# Notebook: nanobody variants against a RidA family protein

The target is a RidA family protein, possibly one domain of a longer chain.

Target sequence: MMERYDVGPRMSEMTVHNKVAYLSGQIPEDTSQDITGQTRQVLAEIDKLLALVASDRQHVLRAEVFLADIADFDGMNKAWDEWVVEGATPARATFEAKLAHAEWKVEIVITAAVP

Starting nanobody sequence: QVQLQESGGGLVQAGGSLRLSCAASGTTVGSYSTGWYRQAPGKEREFVAAIFRGGATYYADSVKGRFTISRDNAKNTVYLQMNSLKPEDTAVYYCAVKQMDAGYGVPYFYWGQGTQVTVSS

Predicted structure:
Amino acid sequence: MMERYDVGPRMSEMTVHNKVAYLSGQIPEDTSQDITGQTRQVLAEIDKLLALVASDRQHVLRAEVFLADIADFDGMNKAWDEWVVEGATPARATFEAKLAHAEWKVEIVITAAVP
Amino acid sequence: QVQLQESGGGLVQAGGSLRLSCAASGTTVGSYSTGWYRQAPGKEREFVAAIFRGGATYYADSVKGRFTISRDNAKNTVYLQMNSLKPEDTAVYYCAVKQMDAGYGVPYFYWGQGTQVTVSS
């Protein structure tokens, strides 16, 4: 059974099928913060969305991290390392990419299991 | 085109209550996640509460049990009922909507101008 959350004309915030949640790319809410602050915001938003479907950070399967500037890798990792659960880290890839809005330093795409 | 207008802030003594309102135009609060955030002087803006399209709610730990977010779809308005207020709740409160198609098919946060809440001890 397929579920859609916060459906817009061109995209949904999250879809769920066969107990897998697919999140849209998550972006910072307050772009005045540095890379670590923006990453914390994005990770907190991911927590909120996962909670909506009774999932959590321990059930993340795949994480794709896009940085506007690859030099920000260590600053992103600072927030990431606070967030992940030992023994339950997701399959992660990190890329440099020109993001859709110039003030975004990070965007994270999550796929997670729904228990 | 999205406009969010907060109201209901003010001065209140500790232990008191306030109800904030966020009236929206150019977007539909029932279609997206809408939330309240706050910023105290010298601090970063922080999450307070959110209400999702389906009506599920989510709260910061610091306000659970004291604050209640709600929505009136007919009035296109989101509310924050704040009970048992503490001096540490003093901040400018902002509402925000995360619109899942802000013109070019990307998500974007739209913010109100903020309403001041001051809790005296």

Every structure and outcome below was computed, not measured, and any of the predicted effects on binding may be mistaken.

## 1. F109->R

The first variant replaced F109, in the binder's CDR3, with arginine. It ranked worse than the starting design, which stayed the running best. F109 had rested against I27, P28 and E29 of the target. For R109 the model gave no reliable placement, so its new contacts cannot be read. The likely cost was the aromatic ring, which arginine's long, charged chain does not replace.

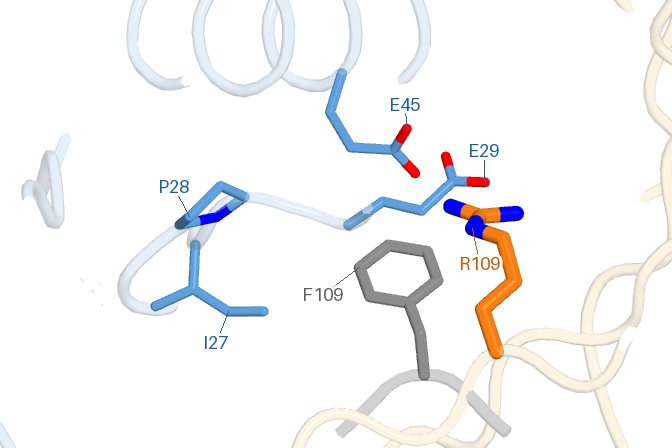
Close-up of F109->R, old side chain gray and new one orange, with target residues I27, P28, E29 and E45 in blue. Throughout, dashed lines are the polar contacts of just the one model drawn; some don't hold up in repeat predictions, and the text doesn't count them.

## 2. S33->E

This change put glutamate in place of S33 in CDR1. The variant ranked far better than the starting design and became the running best. S33 had only grazed target D6. E33 formed a salt bridge with target K48, though it also sat near E45, a like charge. Elsewhere, binder F52 gained contact with D6, D101 gained an H-bond to H101, and Y104 reached A100, while M100 lost E13 and D101 lost P9. The new acid's attraction to K48 probably outweighed its repulsion from E45.

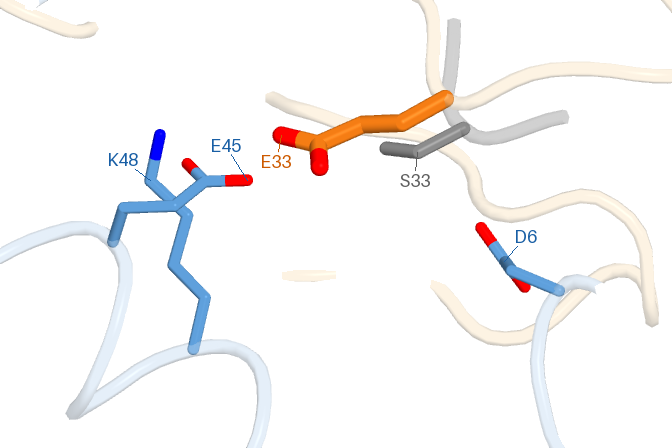
Close-up of S33->E, with target residues D6, E45 and K48 drawn.

## 3. Y104->Q

Here Y104, in CDR3, became glutamine. The result ranked worse than the running best, which was kept. Y104 had lain against target A100, and its backbone had made an H-bond to R10. Q104 did no more than brush R10, A100 and H101. Glutamine is polar and has no ring, so it probably made a poorer partner for the small, nonpolar A100.

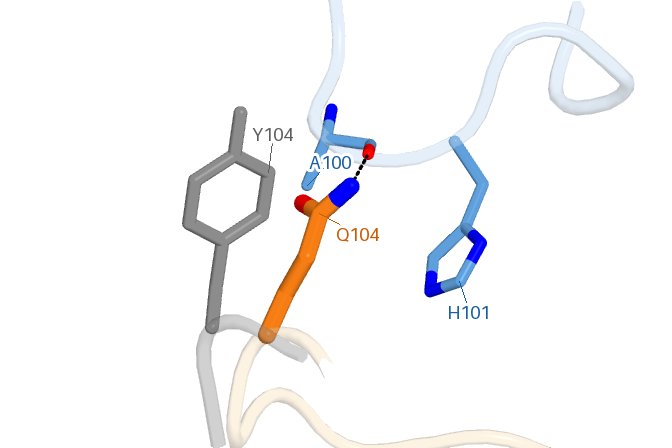
Close-up of Y104->Q, with target residues A100 and H101 drawn.

## 4. F109->K

Position 109 came up again, this time with lysine replacing F109. Against the running best this variant ranked far worse, and it was dropped. K109 did gain a salt bridge with target E45, but it also sat near K48, another positive charge, and kept only E29 of the three residues F109 had covered. The whole pose shifted: binder Y37 lost its contact and H-bond with E29, and F52 lost D6. As with arginine, a positive charge apparently did not make up for the missing ring.

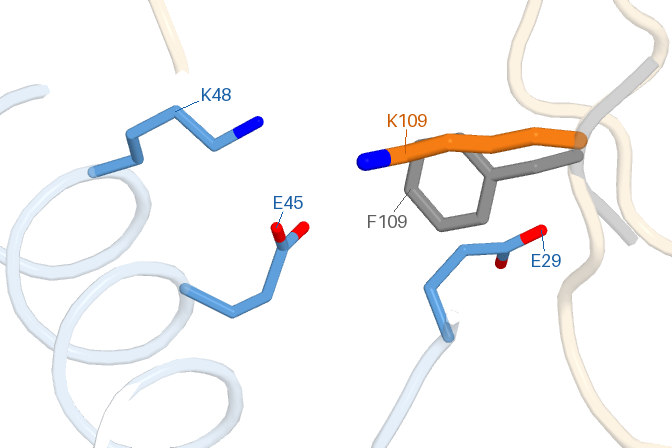
Close-up of F109->K, the old binder laid onto the new pose, with target residues E29, E45 and K48 drawn.

## 5. G54->L, K98->Y and P107->G

Three changes were made together: G54->L in CDR2, and K98->Y and P107->G in CDR3. The variant ranked far worse, and the running best was unchanged. Before, G54 had just touched target D6, K98 had made salt bridges with E13 and E45 and an H-bond to Q26, and P107 had rested on M11. No trustworthy pose came out for the variant. Losing the positive charge of K98 beside two acids may have hurt, but this test cannot separate the three changes.

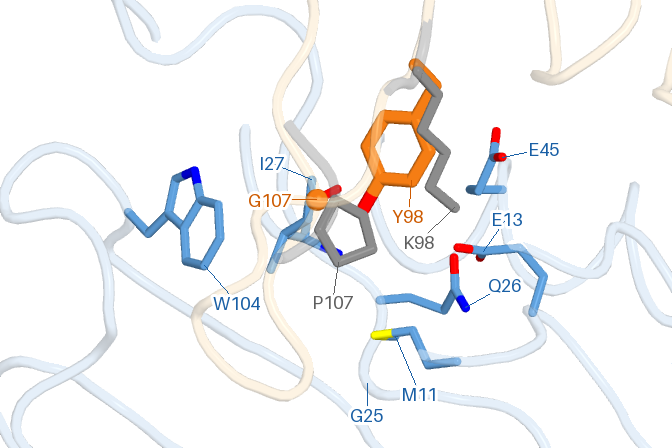
Close-up of K98->Y and P107->G, the variant laid onto the earlier design's pose, with target residues M11, E13, G25, Q26, I27, E45 and W104 drawn.

## 6. V106->N

V106, in CDR3, was changed to asparagine. This ranked worse, so the running best remained in place. V106 had sat against target W104; N106 only skimmed W104 and A100. Asparagine's polar side chain is probably a weaker match than valine for these largely nonpolar neighbors.

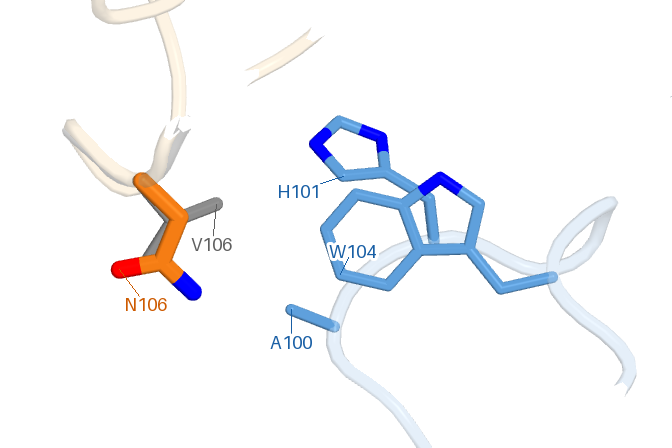
Close-up of V106->N, with target residues A100, H101 and W104 drawn.

## 7. P107->I

In this variant isoleucine took the place of P107 in CDR3. It ranked worse than the running best and was not carried forward. I107 still covered target M11, as P107 had. Around it, binder M100 gained contact with P9, and the H-bond from Y37 moved from K48 to E45. None of this clearly accounts for the drop.

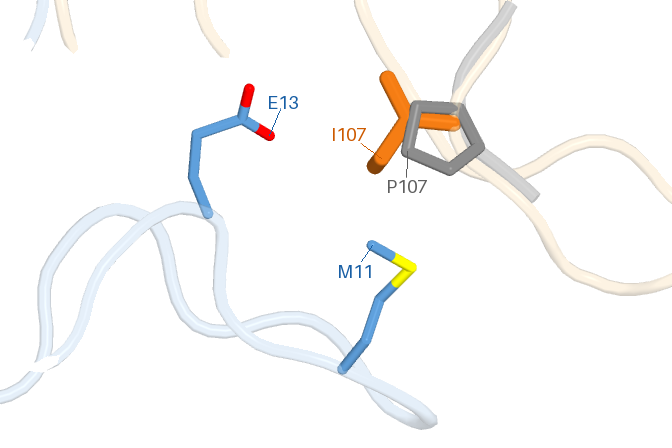
Close-up of P107->I, with target residues M11 and E13 drawn.

## 8. R53->S

The next change shortened R53, in CDR2, to serine. The variant ranked better and became the new running best. R53 had rested on target D6, with its side chain H-bonded to the backbone of V7. S53 gave up V7 but stayed against D6, with H-bonds from both its backbone and its side chain. The backbone of E33 also gained an H-bond to D6. A small polar side chain seems to fit well beside this acid, even without arginine's charge.

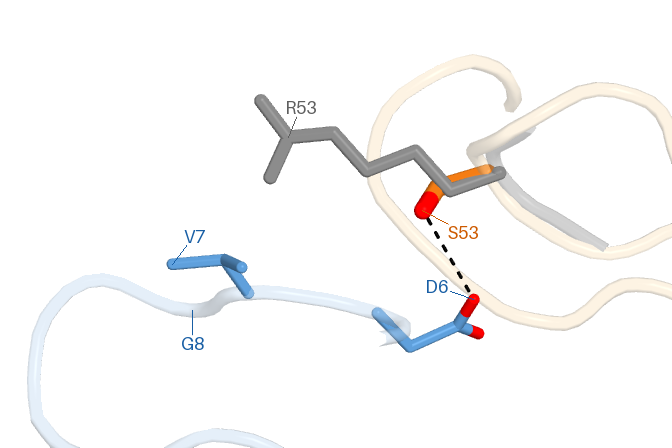
Close-up of R53->S, with target residues D6, V7 and G8 drawn.

## 9. F52->S

Serine was then placed one position earlier, replacing F52 in CDR2. This variant ranked far worse, and the running best held. F52 had covered target D6, K48, L49 and L52, whereas S52 only grazed D6. The binder's E33 also lost its backbone H-bond to D6, and K98 lost its packing against E13. Serine is probably too small and polar to replace a large nonpolar ring over the two leucines.

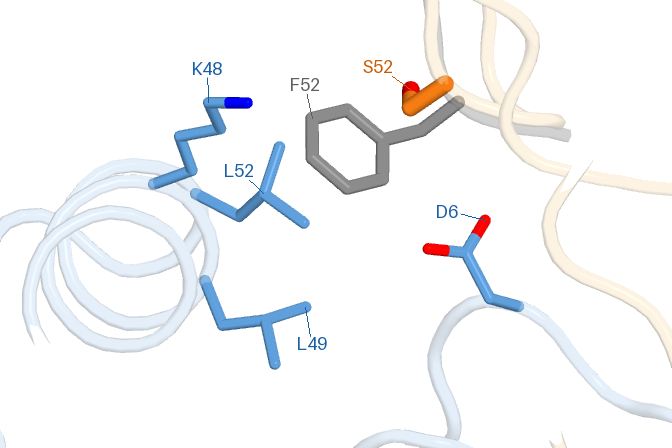
Close-up of F52->S, with target residues D6, K48, L49 and L52 drawn.

## 10. P107->A

P107 was revisited, now as alanine. The variant ranked about the same as the running best, which was retained. A107 touched target M11, I27 and W104 only lightly, where P107 had rested firmly on M11. Other contacts moved too: F52 lost D6, D101 lost its H-bond to H101, and Y104 lost A100, while M100 gained E13. The contacts alone would not have foretold so even a result.

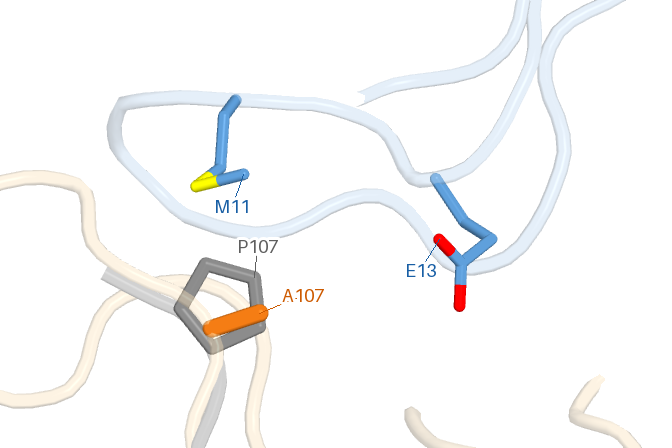
Close-up of P107->A, with target residues M11 and E13 drawn.

## 11. F52->Y

F52 was changed again, to tyrosine, which keeps the ring and adds a hydroxyl. Even so, the variant ranked far worse than the running best and was set aside. Y52 held on to target D6 and L52 but lost K48 and L49. The binder's E33 lost its salt bridge with K48 and its backbone H-bond to D6. The extra polar group was probably unwelcome in this mostly nonpolar spot.

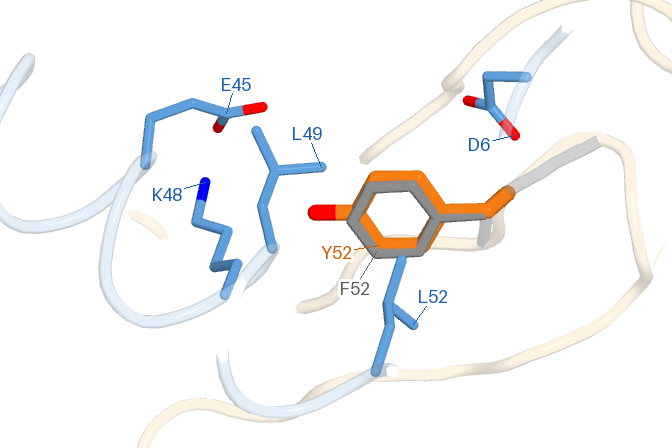
Close-up of F52->Y, with target residues D6, E45, K48, L49 and L52 drawn.

## 12. Y104->L

This time Y104 became leucine, which is nonpolar but not aromatic. It ranked worse, leaving the running best as it was. L104 kept its contact with target A100, but the backbone H-bond to R10 disappeared. Since glutamine had also ranked worse here, the aromatic ring itself may matter.

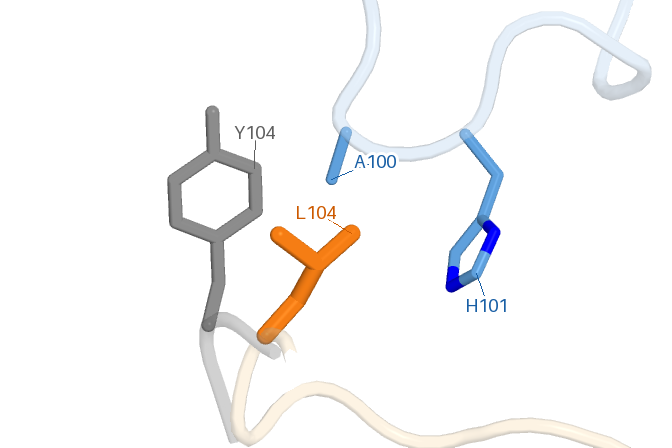
Close-up of Y104->L, with target residues A100 and H101 drawn.

## 13. Y58->N, D101->E and V106->D

Another triple change combined Y58->N in CDR2 with D101->E and V106->D in CDR3. It ranked far worse and was not kept. Y58 had lain against target K48 and A51, D101 had contacted and H-bonded H101, and V106 had covered W104. The new pose was too uncertain to read. A charged side chain at 106 would be expected to suit W104 poorly, but the blame cannot be divided among the three.

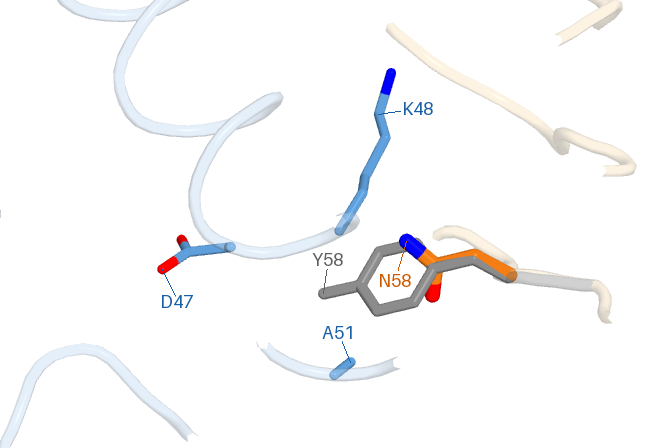
Close-up of Y58->N, the variant laid onto the earlier design's pose, with target residues D47, K48 and A51 drawn.

## 14. A56->M

A56, in CDR2, was enlarged to methionine. The variant ranked about the same, and the running best stayed. A56 had merely touched target L52, while M56 settled against it. That added nonpolar contact brought no predicted gain, and the contacts do not show why.

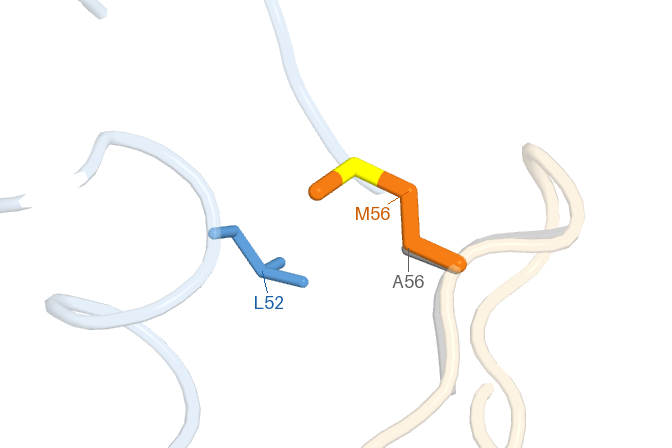
Close-up of A56->M, with target residue L52 drawn.

## 15. Y32->V, M100->E and F109->Y

Three changes arrived together: Y32->V in CDR1, and M100->E and F109->Y in CDR3. The variant ranked better and became the running best. V32 still grazed target D6 but no longer P9. M100 had rested on M11; E100 covered G8, P9, R10 and M11, and its side chain H-bonded to the backbone of R10 and M11. Y109 kept I27, P28 and E29 and added an H-bond to E45. On the other side, E33 lost its salt bridge with K48. The new H-bonds may have helped, but no single change can be credited.

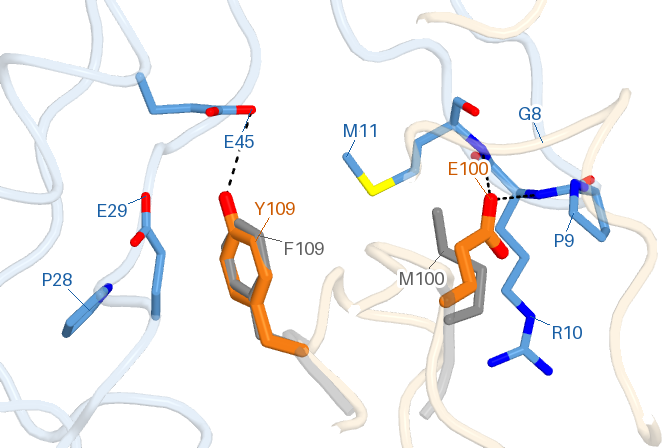
Close-up of F109->Y and M100->E, with target residues G8, P9, R10, M11, P28, E29 and E45 drawn.

## 16. G103->A

Finally, G103 in CDR3 became alanine. It ranked about the same as the running best, which was left unchanged. G103 had only brushed target R10, and A103 made no lasting contact with the target. With so little contact there to begin with, a small change probably had little to disturb.

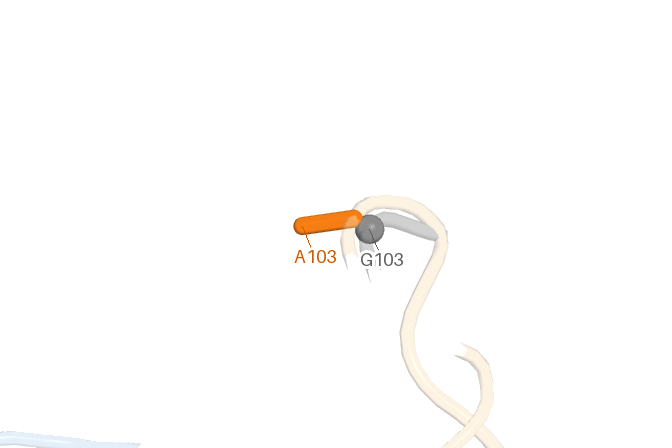
Close-up of G103->A, where no target residue is close enough to be drawn.

## The final design

The overall best was the variant with Y32->V, M100->E and F109->Y, built on S33->E and R53->S. It ranked far better than the starting design.

Final nanobody sequence: QVQLQESGGGLVQAGGSLRLSCAASGTTVGSVETGWYRQAPGKEREFVAAIFSGGATYYADSVKGRFTISRDNAKNTVYLQMNSLKPEDTAVYYCAVKQEDAGYGVPYYYWGQGTQVTVSS

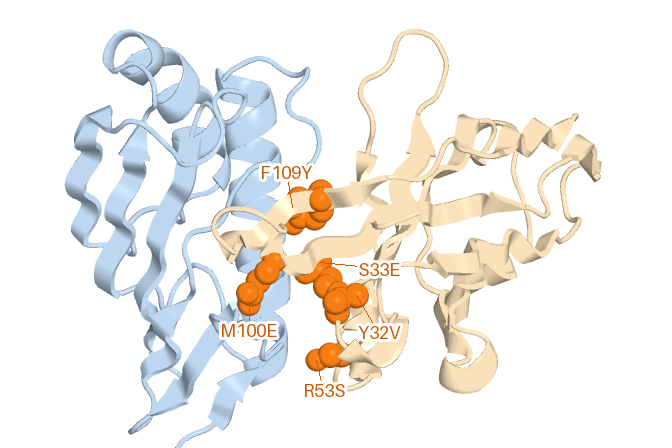
The whole final complex, target pale blue and binder pale orange, with the side chains that differ from the start as orange spheres.

## What this target wants from a binder

The predictions favor an aromatic side chain at 109, over target I27, P28 and E29. Arginine and lysine both ranked lower there; tyrosine kept the contacts, though it was tested only alongside other changes. Position 52 looks stricter: phenylalanine suits K48, L49 and L52, and both serine and tyrosine ranked far worse.

Near target D6 and K48, the predictions favor glutamate at 33 and serine at 53. The benefit of E33 may not rest on K48 alone, since the final model lacks that salt bridge. Tyrosine is favored at 104, beside A100, and valine at 106, beside A100 and W104, where a polar replacement ranked worse.

Other lessons are less certain. K98 sits between target acids E13 and E45, so keeping its positive charge seems sensible, but it was changed only within a group. The same doubt covers E100, despite its H-bonds to R10 and M11. Position 107 accepted alanine but not isoleucine, while A56->M and G103->A made little difference.

The changes to avoid, as predicted, are trading the ring at 109 for a positive charge, putting any polar group at 52, and assuming that one new salt bridge or one more nonpolar contact will improve the ranking.